# Designing a minibinder for a putative pre-16S rRNA nuclease

Target, a putative pre-16S rRNA nuclease from Pseudomonadota: MERYPQKYTKALKVLAFDFGTKRIGVAYGQSLTGTAQAVGVIRANDGIPDWNELEALVNNWQPDVFVVGLPFNMDDSESELLLRAQKFGKRLNGRLHKPCFGVDERLTSFEARGEMLRGESSGEVDALAARLILEAWLDGLPPLAATAD

Starting binder, a helical protein of 73 residues: SEEEERRYRELMGEDGREAIENAEQLARNVRSGEDAAYGLRRIKRNLRRYGFSPRFIRELEKMYLEAARERLQ

This is the structural model for those sequences.
Amino acid sequence: MERYPQKYTKALKVLAFDFGTKRIGVAYGQSLTGTAQAVGVIRANDGIPDWNELEALVNNWQPDVFVVGLPFNMDDSESELLLRAQKFGKRLNGRLHKPCFGVDERLTSFEARGEMLRGESSGEVDALAARLILEAWLDGLPPLAATAD
Amino acid sequence: SEEEERRYRELMGEDGREAIENAEQLARNVRSGEDAAYGLRRIKRNLRRYGFSPRFIRELEKMYLEAARERLQ
């Protein structure tokens, strides 16, 4: 799964996802501000998102690209959840026709995530995790100063 | 030239409007003064990298802080 666009010519609006088989946390952000906000949680049935809920978020936020957290095991081994997260990214691209990128969730701050999650409800926890994923992605996004070549 | 100036104004104006709307949205969802300060630092850093003027950034900061204060009162 690609991590970043090879080139982009304008600021990007992004929806990012903390994938789960029952719930998927969602965050919105922009490359202009480099910030993210938790915007919701959508239901999933065995990793298949409620497409009506997902499409409503897409219509509301008008993202240019998607970002999906990739839950690698700490020893670099692949997990079943990782494979399902990658498949979710393929479903986003296939159904909604927008580029989809991955973020290694080990690059997010586990301590900050844990402390933040302790203070929130379970639904807010998923959406805040998506916020952290998106912040990590935005921090690694190359600057727009380079043109399409 | 006038064409280059017009393109610049259109790009910075549209991006400026989007930046203001995004900053307002973030401010209305901040959870604490620390969260607000964190968001503002990210906004200012990224707007500078994008090439927004110091004047624009100062005006956006004032709006952001006002909205955050209203959220947190």

The site centres on target Y28 to Q37, two strands joined by a loop of S31, L32 and T33. Around it lie target Y8 to K13, W61, a helix bearing R131, E135 and D139, and the loop from L141 to L144. The binder faces this surface with its second and third helices.

Every structure and binding outcome here is computed, and nothing has been measured. Each step mutates the template, the best design up to that point, and is compared with it.

## Step 1: R31F + R42Y

Binder R31, in a loop, only grazes target L128. Binder R42, on helix 3, hydrogen-bonds to the target's G34 backbone, lies against E135 and forms a salt bridge with D139. Should we worry that R31F + R42Y will harm predicted binding?

Result: Yes, binding is predicted to worsen greatly, and the complex cannot be modelled reliably. Tyrosine cannot replace arginine's positive charge beside two acidic residues, which is a plausible cause, but the two mutations' effects cannot be separated.

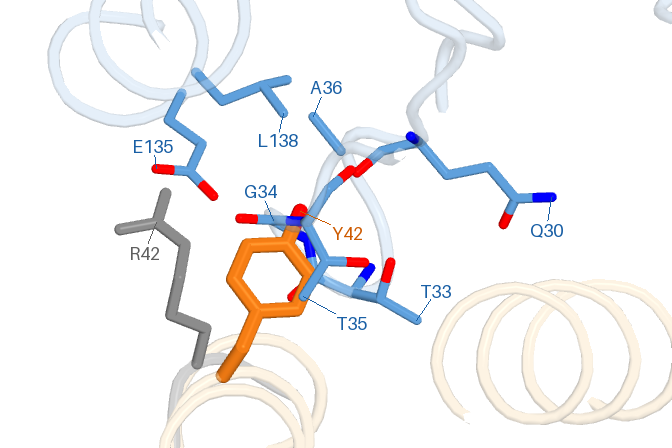
R42Y near target G34, E135 and L138, with the variant laid onto the earlier pose, the old side chain gray, the new one orange and target residues blue. Each close-up shows one of several predicted models, with close polar atoms joined by dashes; the description keeps to bonds found in a majority of the models.

## Step 2: I43N

Binder I43, on helix 3, rests against target T33 and T35. Could I43N boost the modelled affinity?

Result: No, it is predicted to reduce affinity sharply, leaving no dependable binding arrangement. Isoleucine probably covers the threonines' nonpolar surfaces, where a polar amide would be a poor substitute.

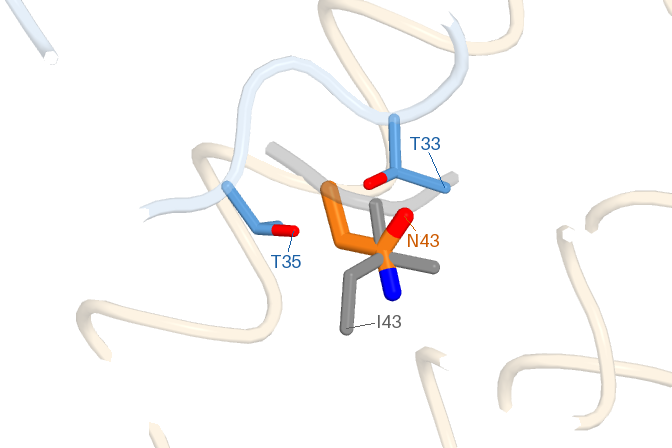
I43N beside target T33 and T35.

## Step 3: L26K

Binder L26, on helix 2, touches target T35. For predicted binding, is L26K an upgrade or a downgrade?

Result: Neither; it is a sideways move, and the template stays. The lysine sits near the like charge of target R131, and binder N46 loses its hydrogen bond to the target's T33 backbone. These contacts do not explain why the cost is negligible.

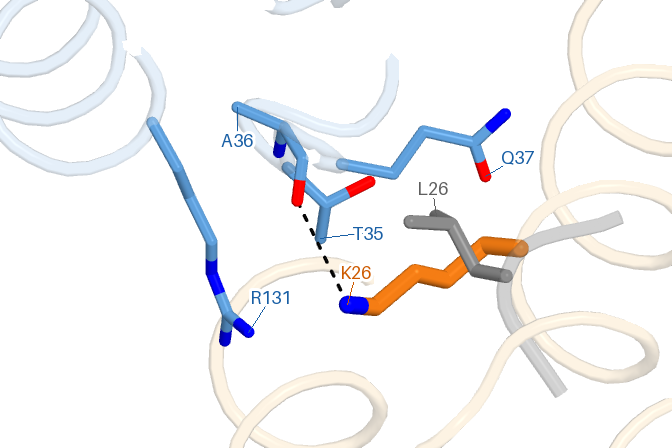
L26K near target T35, Q37 and R131.

## Step 4: N46D

Binder N46, on helix 3, nestles against target T33 and G34 and hydrogen-bonds to the T33 backbone. Does N46D weaken predicted binding?

Result: Yes, by a large margin, and the binder's placement becomes uncertain. Aspartate has nearly the same shape as asparagine but cannot donate a side-chain hydrogen bond. It probably leaves an unpartnered charge against the target's backbone.

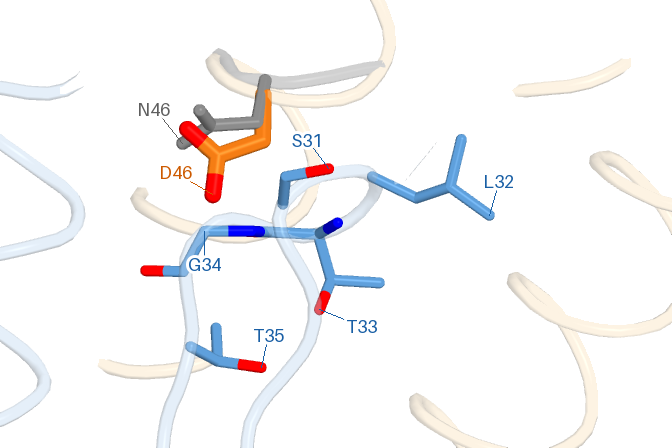
N46D beside target T33 and G34, with the variant laid onto the earlier pose.

## Step 5: E14P + Y50N

Binder E14, on helix 2, has no lasting contact with the target. Binder Y50, on helix 3, leans on target A11, L32 and L144. If we make E14P + Y50N, do we lose predicted affinity?

Result: No, the computed gain is large, and this becomes the template. P14 makes no lasting contact either, while N50 touches target L32 and hydrogen-bonds to the backbones of S31, L32 and L144. Binder R49 now bonds to the target's L141 backbone and touches P143, and binder F52 meets target L32, although binder N29 loses its bond to target Q37.

The smaller amide may let helix 3 settle against exposed backbone. This step alone cannot divide the credit between the mutations.

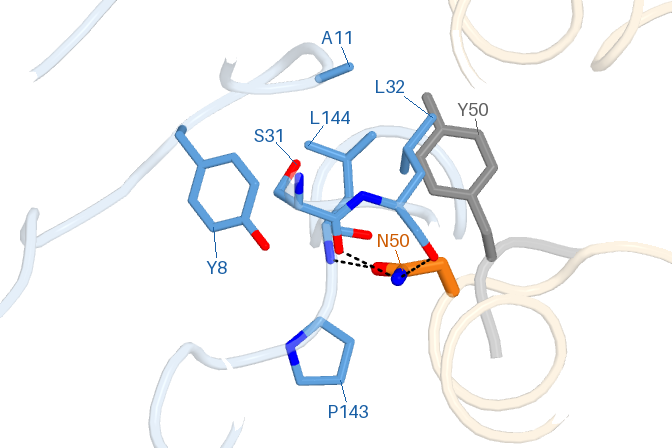
Y50N among target A11, S31, L32 and L144.

## Step 6: A19I

Binder A19, on helix 2, just brushes target Q30, L32 and T33. Is there reason to fear for predicted binding with A19I?

Result: Yes, binding is predicted to worsen. I19 presses against target L32 and T33, but binder N22 loses its close fit with T33. The branched side chain probably takes up room its neighbours need.

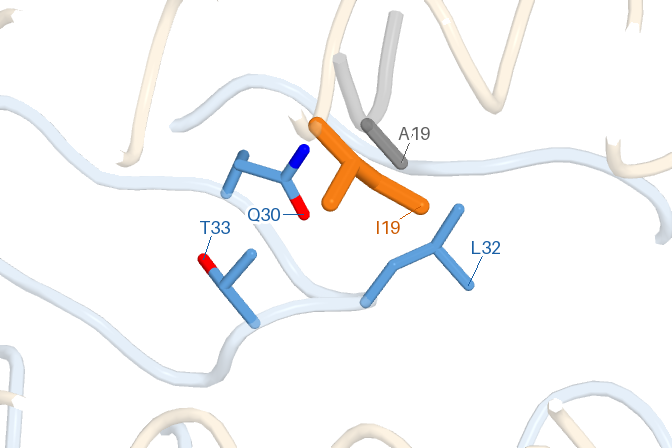
A19I facing target Q30, L32 and T33.

## Step 7: N22R

Binder N22, on helix 2, touches target Q30 and T33 and hydrogen-bonds to T33 and T35. Could N22R strengthen predicted binding?

Result: Yes, binding is expected to improve, and R22 joins the template. It lies along target Y28, Q30 and T33 and hydrogen-bonds to Q37 and to both the side chain and backbone of T35. The backbone of binder E18 also gains a bond to target Q30. Arginine's length and hydrogen-bond donors seem well suited to spanning these polar strands.

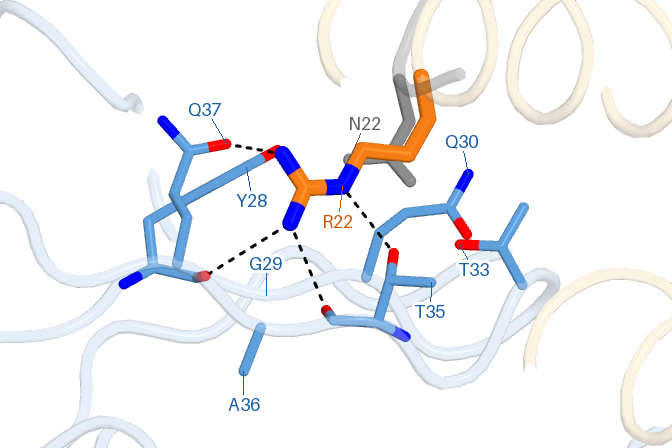
N22R across target Y28, Q30, T33, T35 and Q37.

## Step 8: N46D + F52H

Binder N46 still bonds to the target's T33 backbone and touches T33 and G34. Binder F52, in the loop after helix 3, rests on target L32. Is N46D + F52H a predicted upgrade or downgrade?

Result: A large downgrade in predicted binding, with no trustworthy model of the complex. N46D did the same alone in step 4, so it may well suffice here, and little can be concluded about histidine at 52.

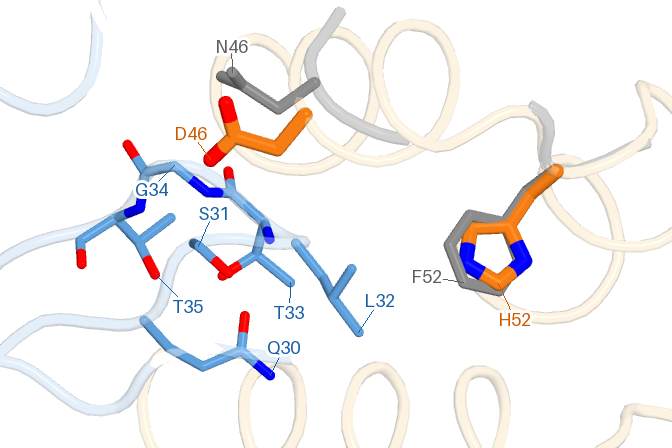
N46D + F52H near target L32, T33 and G34, with the variant laid onto the earlier pose.

## Step 9: F52S

The ring of binder F52 makes a nonpolar contact with target L32. Does F52S weaken modelled binding?

Result: Yes, modelled binding is weaker. Serine hardly reaches target L32, and binder R22 loses its contact with target T33 and its bond to the T35 backbone. Binder L47 now meets L32, and binder E18 trades its backbone bond for side-chain bonds to target Y28 and Q30. These gains apparently cannot replace the ring's cover over the leucine.

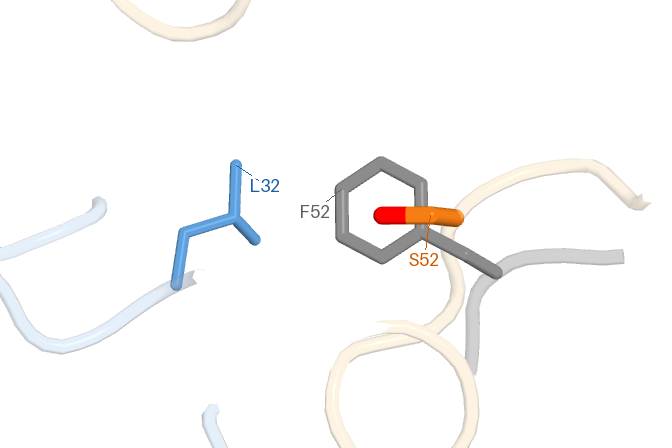
F52S beside target L32.

## Step 10: I43T

Binder I43 spans target T33 and T35. If we make I43T, do we lose computed affinity?

Result: Yes, computed affinity falls. T43 keeps target T33 but loses T35, and new contacts from binder A19 to target L32 and binder N50 to target P143 do not compensate. Threonine retains a branched shape and a methyl group, which may explain why it costs less than asparagine did.

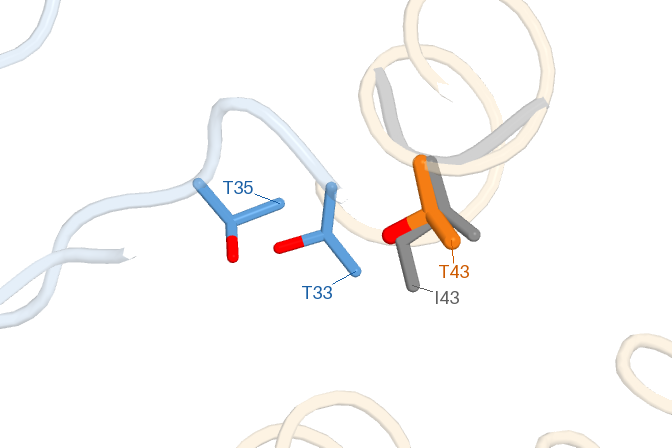
I43T beside target T33 and T35.

## Step 11: D15N

Binder D15, on helix 2, touches target L32. Should we worry about what D15N does to predicted binding?

Result: No, it is predicted to enhance binding, and N15 joins the template. It hydrogen-bonds to the backbones of target T9 and A11 and touches K10 and L32. Binder A19 and L47 settle onto target L32, and binder N50 onto target L144. This looks like step 4 in reverse: an amide can donate a bond to a backbone carbonyl, whereas a carboxylate cannot.

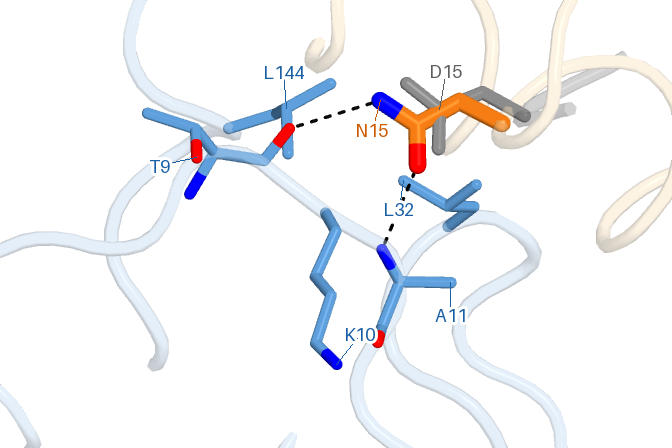
D15N near target T9, K10, A11 and L32.

## Step 12: E18A

Binder E18, on helix 2, touches target A11 and hydrogen-bonds through its own backbone to target Q30. Could E18A boost predicted affinity?

Result: No, predicted affinity stays about level, and the template keeps E18. Alanine loses the A11 contact but preserves the backbone bond, suggesting that the glutamate side chain adds little.

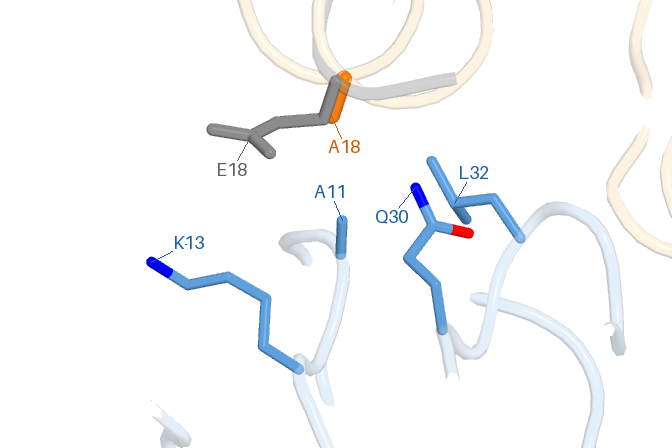
E18A near target A11, K13 and Q30.

## Step 13: A19I

In the present template, binder A19 sits against target L32. In this setting, is A19I an upgrade or a downgrade for modelled binding?

Result: A large predicted downgrade. I19 again contacts target L32 and T33, but binder E18 loses its bond to target Q30, binder N46 its bond to target T33, and binder L47 its contact with L32. Both helices are affected, suggesting that the extra bulk props them away from the target's loop.

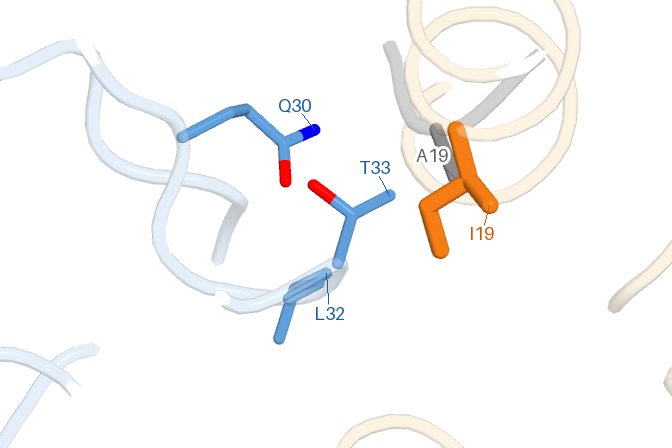
A19I against target L32 and T33, with Q30 nearby.

## Step 14: L11M

Binder L11, on helix 1, makes no persistent contact with the target. Does L11M weaken predicted binding?

Result: No, predicted binding looks about the same, and the template stays. Methionine also stays clear of the target, so this exchange of nonpolar side chains probably has little to act on.

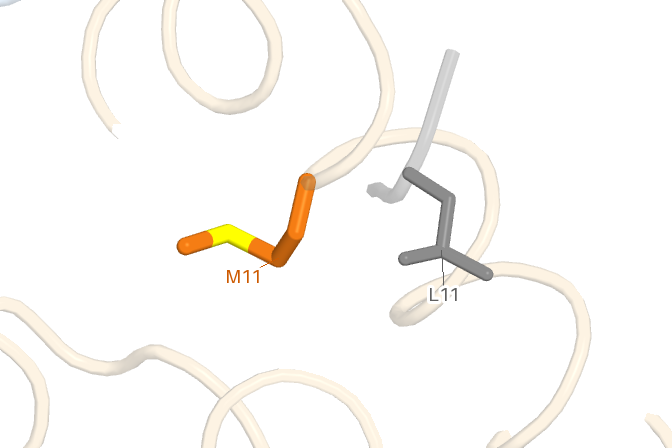
L11M, with the old binder laid onto the new pose and no target residue close enough to draw.

## Step 15: A19I + Q25F

Binder A19 rests on target L32, while binder Q25, further along helix 2, only skims target Q37 and W61. Do we lose predicted affinity with A19I + Q25F?

Result: Yes, predicted affinity falls steeply. F25 gets no better purchase than glutamine, and I19 again meets target L32 and T33. Binder N46 and N50 lose their bonds to the target's T33 and L32 backbones, respectively, and binder L47 leaves L32. The resemblance to step 13 points to A19I, with no sign of rescue by Q25F.

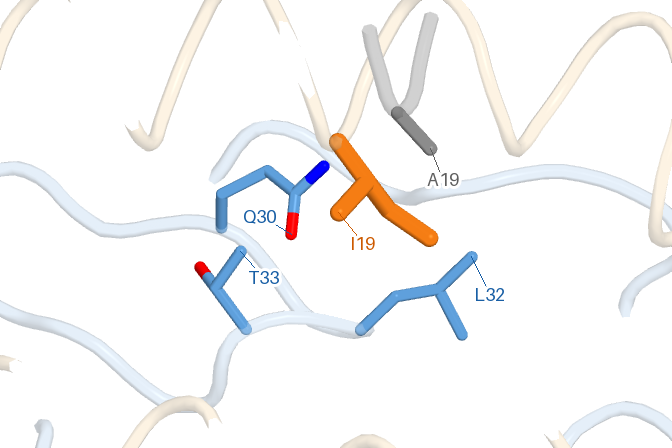
A19I, one of this step's two mutations, near target Q30, L32 and T33.

## Step 16: N50Y

Binder N50 touches target L32 and L144 and hydrogen-bonds to both backbones. Should restoring the starting residue with N50Y worry us?

Result: Yes, binding is predicted to worsen greatly, and no reliable pose emerges. Tyrosine was accommodated in the starting design, but the present fit seems to depend on a compact amide. This supports Y50N as a major contributor in step 5, though E14P remains untested alone.

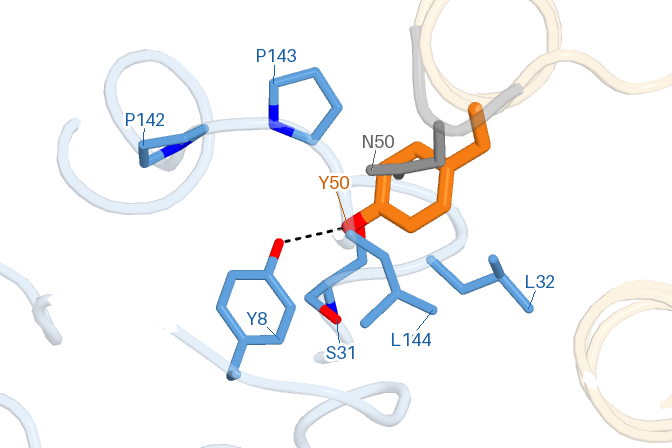
N50Y among target S31, L32, P143 and L144.

## Step 17: R42K

Binder R42 bonds to the target's G34 backbone, lies against E135 and pairs with D139. Could R42K boost computed affinity?

Result: No, it is predicted to reduce affinity. Lysine makes only glancing contact with target T33, G34, E135 and D139. Binder Y38 also loses its hold on target E135, and binder I43 on target T35. Positive charge alone seems insufficient: arginine's longer reach and broad guanidinium group probably let it bridge the backbone and the acidic helix.

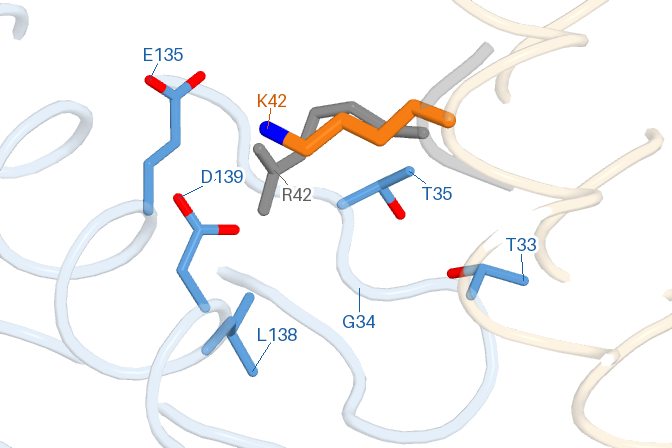
R42K near target G34, E135 and D139.

## Step 18: N15L + R22V

Binder N15 bonds to the backbones of target T9 and A11, and binder R22 bonds to target T35 and Q37. For predicted binding, is N15L + R22V an upgrade or a downgrade?

Result: A large predicted downgrade. L15 touches target L32 and L144, and V22 touches target Q30 and T33, but neither side chain can hydrogen-bond. Binder A19 leaves target L32, while binder E18 leaves target A11 and now bonds to Q30 through its side chain. The lost polar anchors probably explain the drop, in unknown shares.

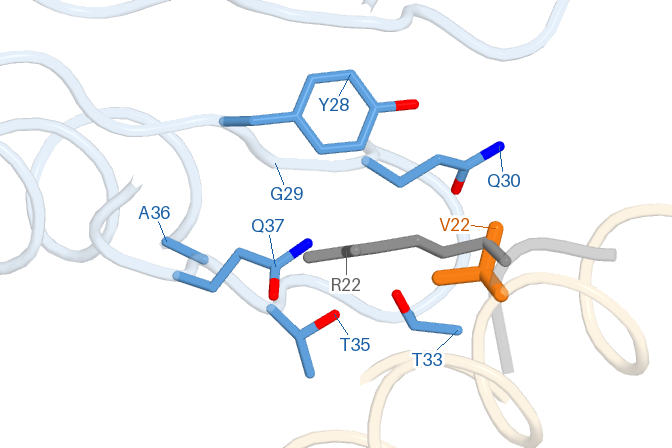
R22V, one of this step's two mutations, near target Q30, T33, T35 and Q37.

## Step 19: I43Y

Binder I43 still sits against target T33 and T35. Does I43Y weaken predicted binding?

Result: Yes, predicted binding is far weaker, and the binder cannot be placed with confidence. The ring is probably too large for this space. Together with the asparagine and threonine results, this suggests that both size and nonpolar character matter here.

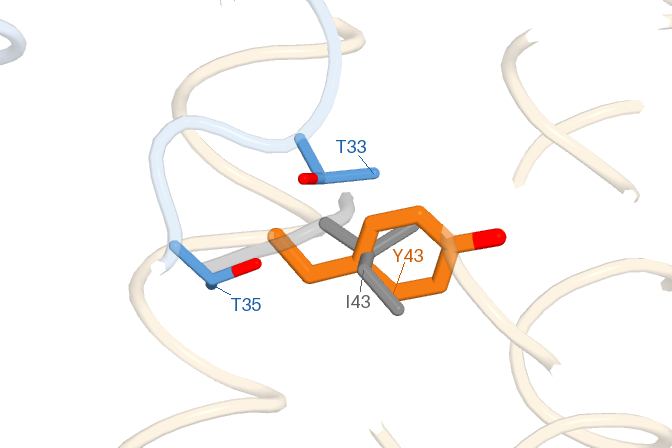
I43Y beside target T33 and T35.

## What this target wants from a binder

The best design carries E14P + D15N + N22R + Y50N. Its interface is confidently modelled, and it is predicted to bind far better than the starting design.

Final binder: SEEEERRYRELMGPNGREAIERAEQLARNVRSGEDAAYGLRRIKRNLRRNGFSPRFIRELEKMYLEAARERLQ

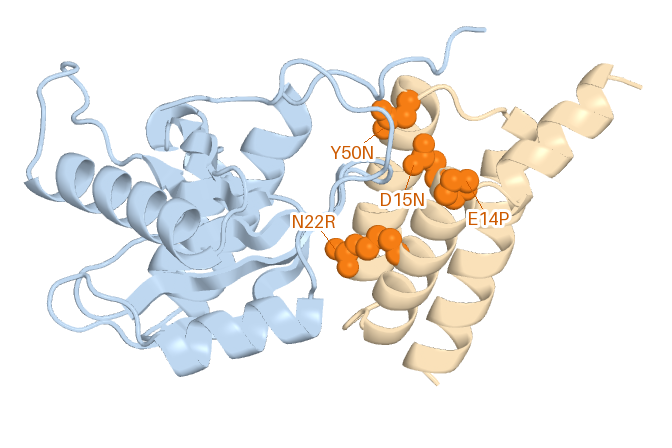
The final complex, with the target pale blue, the binder pale orange and the side chains that differ from the start as orange spheres.

The predictions favor a close fit around the target's L32 and T33 loop, secured by hydrogen bonds to exposed backbone. Asparagine suits binder positions 15, 46 and 50, which reach the target's backbone at T9 and A11, at T33, and at L32 and L144, respectively. Arginine suits binder position 22, spanning the strands, and position 42, linking target G34 to D139. Binder Y38, R45 and R49 add polar contacts nearby but are never mutated.

Among the nonpolar binder positions, the predictions favor a small alanine at 19, isoleucine at 43 against target T33 and T35, and phenylalanine at 52 over target L32. Binder positions 11, 18 and 26 tolerate the substitutions tried.

The predictions argue against aspartate at binder positions 15 and 46, extra bulk at 19, 43 and 50, small polar residues at 43 and 52, lysine at 42, and trading the hydrogen-bonding pair at 15 and 22 for nonpolar side chains.